# Nanobody substitutions against an Anaerolineae aminotransferase domain

The starting design was a 121-residue nanobody set against an aminotransferase class I/classII large domain-containing protein from an Anaerolineae bacterium. All structures, and the effect of each sequence change, were predicted by computer rather than measured.

Target sequence: MEAATTALTADQTWLIDRNDTYRQRRDVVIAALHSLGLDARVPRGSLYVWSPIPAGRSSVEFANQMLEEAQVSLTPGTVFGPSGEGYVRISLTAPIQRIELAMQRLIAFLQTSEGKAI

Starting design: QVQLVESGGGLVQAGGSLRLSCAASGYTFSDIIMGWFRQAPGKEREGVAAMLPSTGFALYADSVKGRFTISRDKGKNTVYLQMDSLKPEDTATYYCAALRDSDDDPGSRHWGQGTQVTVSS

In silico complex, binder last:
């Protein structure tokens, strides 16, 4: 009992620290997407955020546009099958500073693009 | 039961400043994403700023970056938007929005009723 309790506490502290790191990265991504009206579900214990894409684009077109115009690399949902159309996947495995920069670039690009999408 | 109440709007001359406040009640504070949106007449609602509670990282619309500052009072359930160097284009109804960490559906975001900001030339 005593050894199992000690080991459990130590492991959970380490896991909580790892989870807090991914929670912080997740929250950057979710805040950015929601500010753009992209209503991504908040993932639980995941290394990825799935986001809808703006209307009128395919997931491949959107991912290519983001890479080319904003230097943000996103995974098109169709990489995971036809049901992934309309979505992109954003990885939370990068350092938080890189995720912050990527999300700032995403916002800057999409706010100009949506204003000119007529 | 989350309630958001915006205040601090008003009429101001171009180049002036305003500070908006959003008081939140009905939740435990630490796990909520809060932000500001605005809607000008005849336009779609757009995100203005968002703040993460744990890191203090802030995101801004490109049109307001460098002029607006979002902040949060750790001891209060309140988020602020300091708006400097205001332009007539900033005229809009400003809304506070919040999403609790316990809510995974974006449709569960909570909205205030809005506060008017009018910037005259």
């Amino acid at each position: 009992m005593e050894a199992a309790t000690t080991a459990l506490t130590a492991d959970q502290t380490w896991l909580i620290d790892r989870n807090d790191t991914y929670r912080q990265r997740r929250d950057v991504v979710i805040a950015a997407l929601h500010s753009l009206g992209l209503d991504a579900r908040v993932p639980r214990g995941s290394l990825y955020v799935w986001s809808p894409i703006p209307a009128g684009r395919s997931s491949v077109e959107f991912a290519n546009q983001m890479l080319e115009e904003a230097q943000v690399s996103l995974t098109p949902g169709t990489v995971f099958g036809p049901s992934g159309e309309g979505y992109v996947r954003i990885s939370l495995t990068a350092p938080i500073q890189r995720i912050e920069l990527a999300m700032q670039r995403l916002i800057a690009f999409l706010q100009t693009s949506e204003g000119k999408a007529i | 039961q989350v309630q958001l109440v915006e205040s601090g709007g008003g009429l101001v001359q171009a180049g002036g400043s305003l500070r908006l406040s959003c008081a939140a009640s009905g939740y435990t504070f630490s796990d909520i994403i809060m932000g500001w949106f605005r809607q000008a007449p005849g336009k779609e609602r757009e995100g203005v700023a968002a703040m993460l509670p744990s890191t203090g990282f802030a995101l801004y619309a490109d049109s307001v970056k460098g002029r607006f500052t979002i902040s949060r009072d750790k001891g209060k359930n309140t988020v602020y938007l300091q708006m400097d160097s205001l332009k007539p284009e900033d005229t809009a109804t400003y809304y506070c929005a919040a999403l609790r960490d316990s809510d995974d559906d974006p449709g569960s975001r909570h909205w205030g009723q809005g506060t008017q900001v009018t910037v005259s030339s």

Numbering is sequential along each chain and follows no antibody scheme.

The binder lay along the target's helical stretch from Q24 to S35. Binder I33 (CDR1) and L52, T55, F57 and L59 (CDR2) covered this face, with the last two also reaching a second target helix around E100 to I107. Framework residues F37 and G47 met target S35, and D62 met target A108 and Q111. CDR3 supplied salt bridges and extended to the target loop around D39 and R41.

## Round 1: F57H+G107A

Binder F57 rested against target V28, E100 and Q104, while G107 in CDR3 had no lasting contact. Incorporating F57H+G107A was predicted to reduce affinity. The variant could not be placed reliably on the target. Histidine may have covered V28 less well than phenylalanine, but the two effects could not be separated.

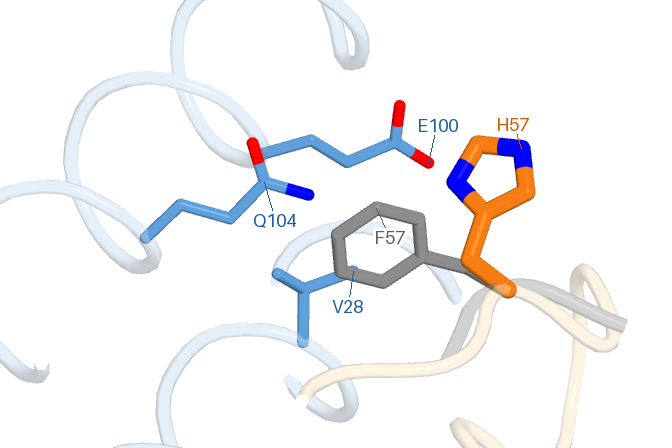
F57H overlaid on the earlier pose, with the old side chain gray, the new one orange and target V28, E100 and Q104 blue. Throughout, dashed lines are the polar contacts of just the one model drawn; only those that persist from model to model count as bonds in the text.

## Round 2: D103N+P106L

In CDR3, D103 grazed target R44 and P106 lay against target R41. Predicted affinity after D103N+P106L stood below that of the starting design. No dependable pose emerged. Losing a negative charge near arginines, or the proline's restraint on the loop, could each have been responsible.

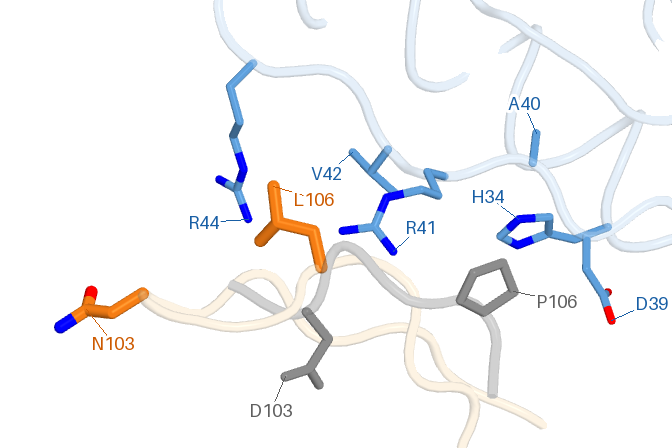
D103N+P106L overlaid on the earlier pose, near target D39, R41 and R44.

## Round 3: I33W+D101G

Binder I33 sat on target D27, I30 and A31. D101 in CDR3 formed salt bridges with target R23 and R26, but also lay near the like-charged D27. With I33W+D101G in place, modelled binding was weaker than for the starting design. The pose was uncertain. Tryptophan may have crowded the helix, and glycine left no side chain to replace the salt bridges.

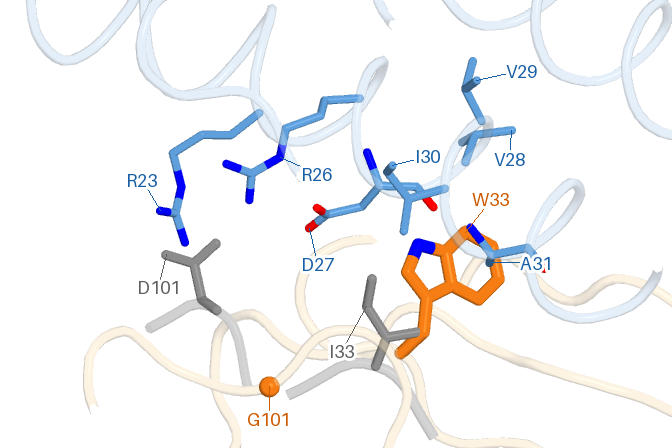
I33W+D101G overlaid on the earlier pose, near target R23, R26, D27, I30 and A31.

## Round 4: D101Q

Here the aspartate that paired with target R23 and R26 was replaced alone. D101Q in the binder was expected to lower affinity. It too gave no reliable pose. Glutamine removed the like charge beside target D27, but apparently offered too little in exchange for the salt bridges.

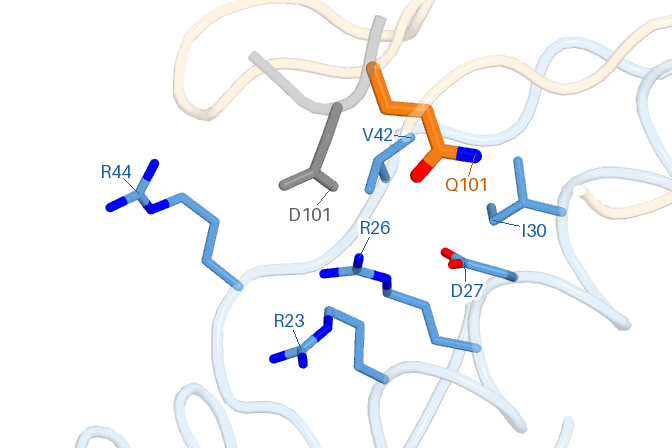
D101Q near target R23, R26 and D27.

## Round 5: A50M+F57H+L99K

A50 in CDR2 brushed target A31, F57 lay on target V28, E100 and Q104, and L99 in CDR3 skimmed target I30, H34 and V42. Incorporating A50M+F57H+L99K was predicted to reduce affinity. With no settled pose, the loss could not be assigned to any one substitution.

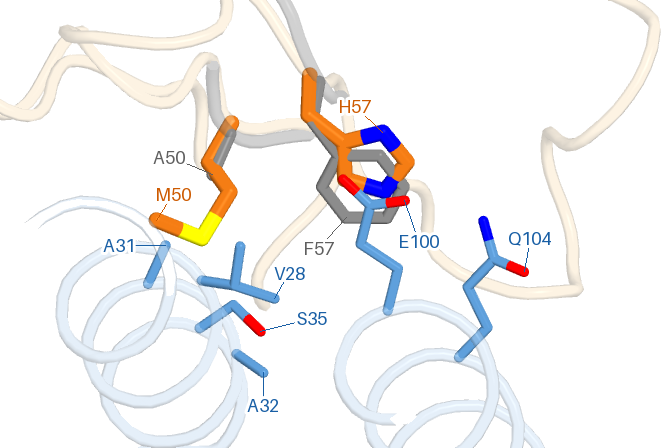
A50M and F57H overlaid on the earlier pose, near target V28, A31, S35 and E100.

## Round 6: L52H

Binder L52 lay against target D27 and V28. Computed affinity after L52H stood below that of the starting design. The variant found no convincing placement. A flat, polar ring was probably a poorer partner for the valine than leucine had been.

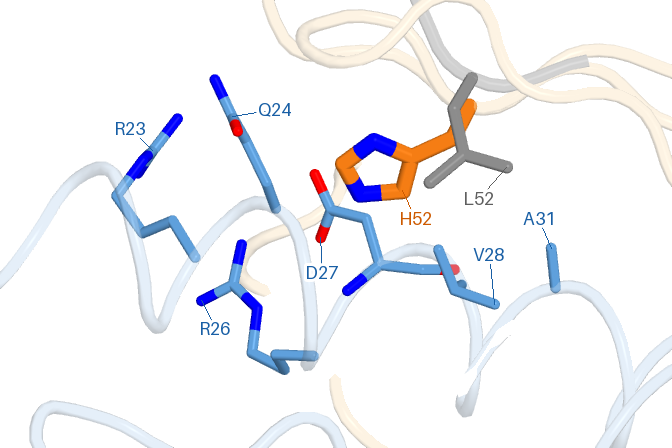
L52H overlaid on the earlier pose, near target D27 and V28.

## Round 7: A50M+F57H+G107A

This round combined the two substitutions of round 1 with a change at A50, which lightly touched target A31. With A50M+F57H+G107A in place, predicted binding was weaker than for the starting design. The pose again remained unresolved, so methionine had not rescued that pair. The starting design was kept.

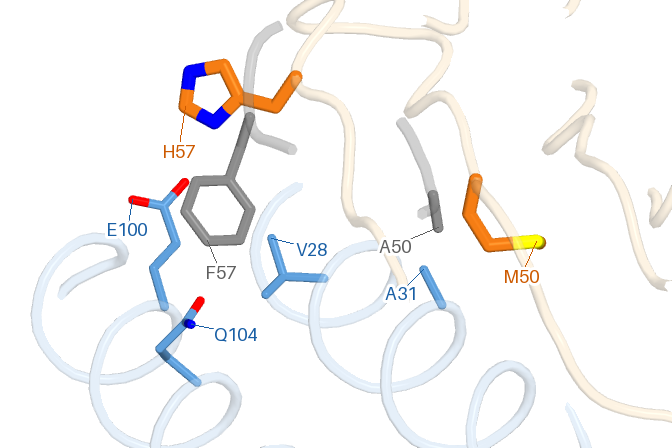
A50M and F57H near target V28, A31, E100 and Q104.

## Round 8: A50M+D101L

Binder A50 had only slight contact with target A31, while D101 bridged to target R23 and R26 beside D27. A50M+D101L in the binder was expected to raise affinity greatly, and this became the best design so far.

M50 reached target S35, and L101 settled against target D27. Elsewhere, binder I33 lost target D27 and F57 lost target Q104. Leucine plausibly relieved charge repulsion while adding nonpolar contact that glycine and glutamine could not, and methionine may have filled spare room. Neither was tried alone, so the credit belonged to the pair.

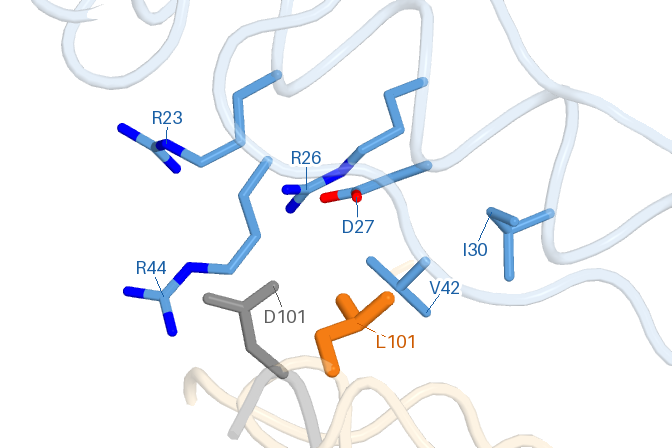
D101L near target R23, R26, D27 and I30.

## Round 9: L99K

Binder L99 now leaned on target H34. Incorporating L99K was predicted to boost affinity over the best design so far, and it was carried forward. K99 kept the H34 contact, presumably through its hydrocarbon stem, while binder T55 lost target Q24. These contacts did not explain the gain.

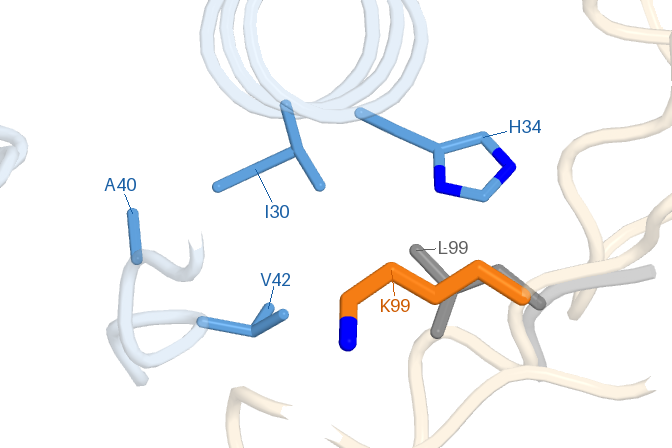
L99K near target I30, H34, A40 and V42.

## Round 10: F57H

Binder F57 covered target V28 and E100. Predicted affinity after F57H stood far below that of the best design so far. H57 formed a hydrogen bond to target E100 but left V28, and binder G47 gained a backbone hydrogen bond to target Q111. In this setting, the polar contacts apparently did not make up for the lost packing.

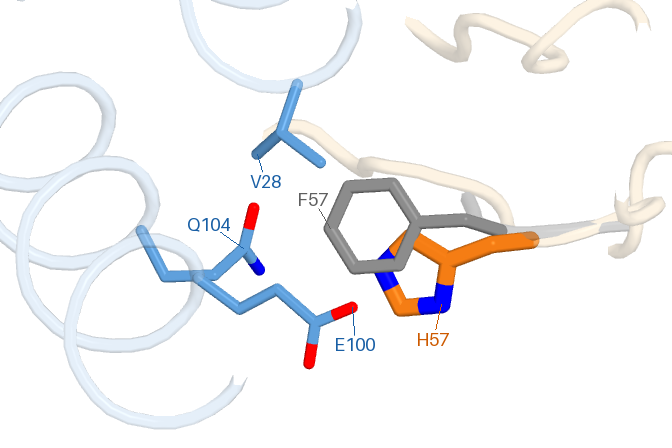
F57H near target V28, E100 and Q104.

## Round 11: P106D

Binder P106 nestled against target D39, A40 and R41. With P106D in place, modelled binding was weaker than for the best design so far. D106 only grazed R41. Binder D104 gained a backbone hydrogen bond with target V42, while S102 lost its bond to target R44. Proline probably both shaped CDR3 and fitted the target loop, which would also be consistent with round 2.

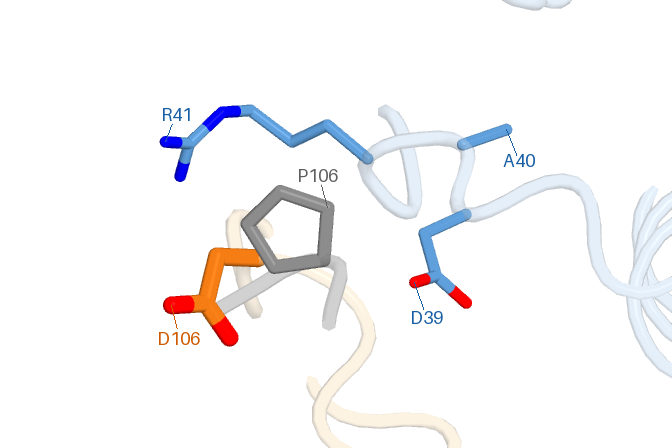
P106D near target D39, A40 and R41.

## Round 12: L101Y+G107R+R109K

Binder L101 lay on target D27 and I30, and G107 brushed target D39. R109 rested on and hydrogen-bonded to target H34 and formed a salt bridge with D39. L101Y+G107R+R109K in the binder was expected to lower affinity sharply.

Y101 lost I30, R107 still only brushed D39, and K109 kept the packing and salt bridge but not the hydrogen bond. Binder S102 and D104 both let go of target R44, and L59 left target Q104. The larger side chains may have displaced CDR3, though no single cause was isolated.

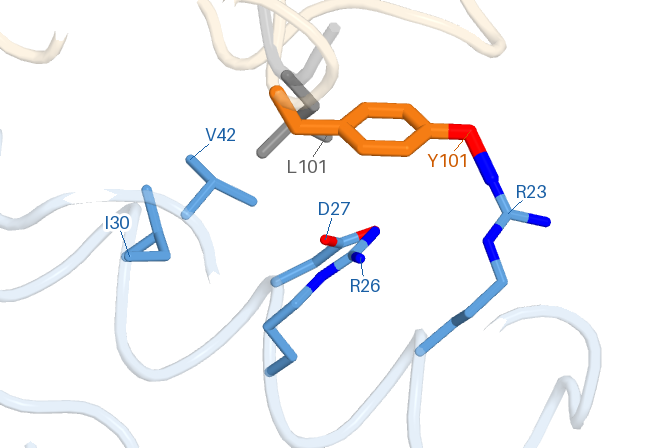
L101Y near target R26, D27, I30 and V42.

## Round 13: D103L

Binder D103 made only glancing contact with target R44. Incorporating D103L was predicted to reduce affinity. L103 was no closer a partner for R44. Binder D104 gained a salt bridge with target R41, but P106 slipped off target D39 and A40. As with round 2, the aspartate may have mattered for loop shape or for its charge near arginines.

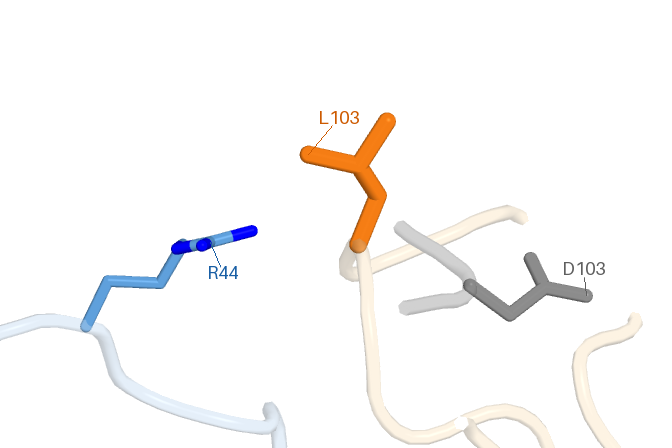
D103L near target R44.

## Round 14: A98Q+L101M+S102T

In CDR3, A98 had no persistent contact, L101 lay on target D27 and I30, and S102 made a backbone hydrogen bond to target R44. Computed affinity after A98Q+L101M+S102T stood below that of the best design so far.

Q98 stayed clear of the target, M101 added target V42, and T102 kept the bond. Binder D31 gained a salt bridge with target R26 but came near the like-charged D27. The contacts offered no clear reason for the decline.

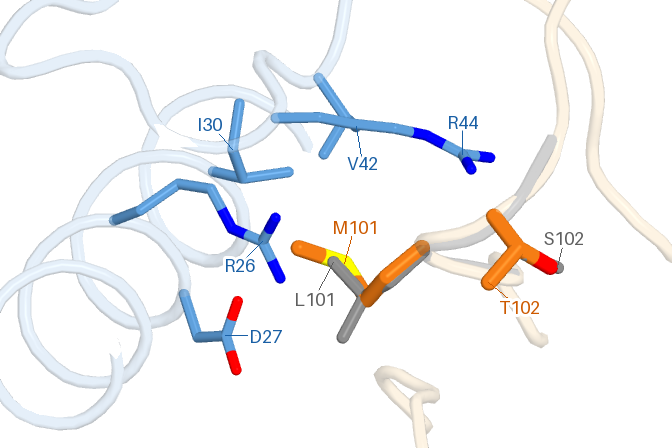
L101M+S102T near target D27, I30, V42 and R44.

## Round 15: F57H+R100D+G107A

Binder F57 covered target V28 and E100, binder R100 had no stable contact, and G107 skimmed target D39. With F57H+R100D+G107A in place, predicted binding was stronger than for the best design so far, and all three were carried forward.

H57 hydrogen-bonded to target E100, while binder D100 and A107 added no direct contact. Binder L101 gained a backbone hydrogen bond to target R44, T55 regained target Q24, and G47 replaced D62 in bonding to target Q111. Since F57H alone had been strongly unfavorable on the same design, the gain depended on one or both CDR3 substitutions, perhaps through loop shape or charge.

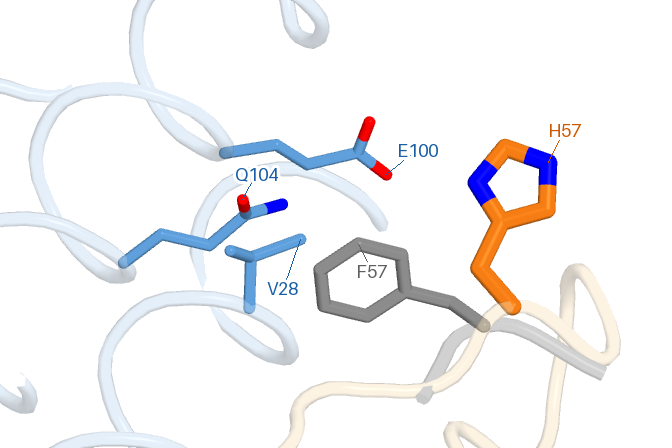
F57H near target V28, E100 and Q104.

## Round 16: M50A+R109A

Binder M50 lay against target S35, and R109 engaged target H34 and D39. M50A+R109A in the binder was expected to lower affinity greatly. No trustworthy pose remained. Alanine was presumably too short to replace either side chain, but their separate shares were unknown.

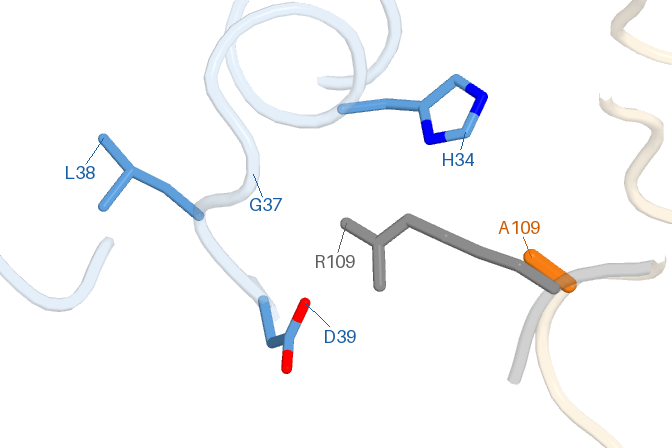
R109A overlaid on the earlier pose, near target H34 and D39.

## The final design

The overall best came from round 15 and carried A50M+F57H+L99K+R100D+D101L+G107A. Its interface was modelled with confidence, and it was predicted to bind far better than the starting design.

Final sequence: QVQLVESGGGLVQAGGSLRLSCAASGYTFSDIIMGWFRQAPGKEREGVAMMLPSTGHALYADSVKGRFTISRDKGKNTVYLQMDSLKPEDTATYYCAAKDLSDDDPASRHWGQGTQVTVSS

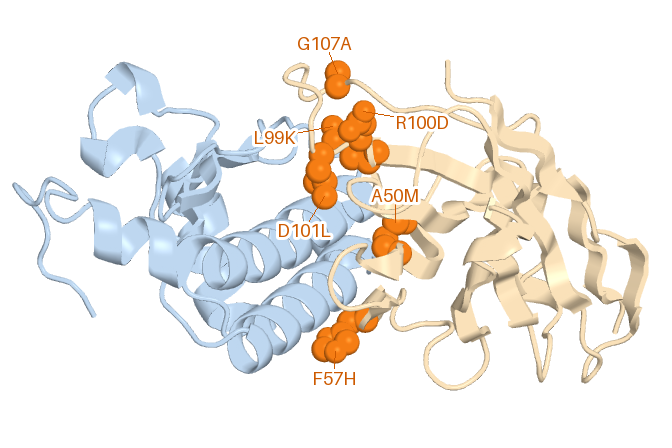
The whole final complex, with the target pale blue, the binder pale orange and side chains that differ from the start as orange spheres.

## What this target wants from a binder

The predictions favored largely nonpolar cover for the target helix from D27 to S35, supplied by binder I33, F37, M50, L52 and L59. At binder position 101, leucine against target D27 and I30, introduced with M50, was preferred to the original aspartate despite its salt bridges.

In the rest of CDR3, the predictions favored lysine at 99 against target H34, proline at 106 against target D39 to R41, and a long, basic R109 spanning target H34 and D39. Aspartate was preferred at 103, while binder D104 and backbone hydrogen bonds from 101 and 102 held target R44. Histidine at 57, facing target E100, was favored only alongside R100D+G107A.

The predictions argued against L52H, D101Q, D103L, P106D and F57H on its own. More tentatively, since they were tried only in combinations, they disfavored bulky aromatics at binder positions 33 and 101 and shorter side chains at 50 and 109.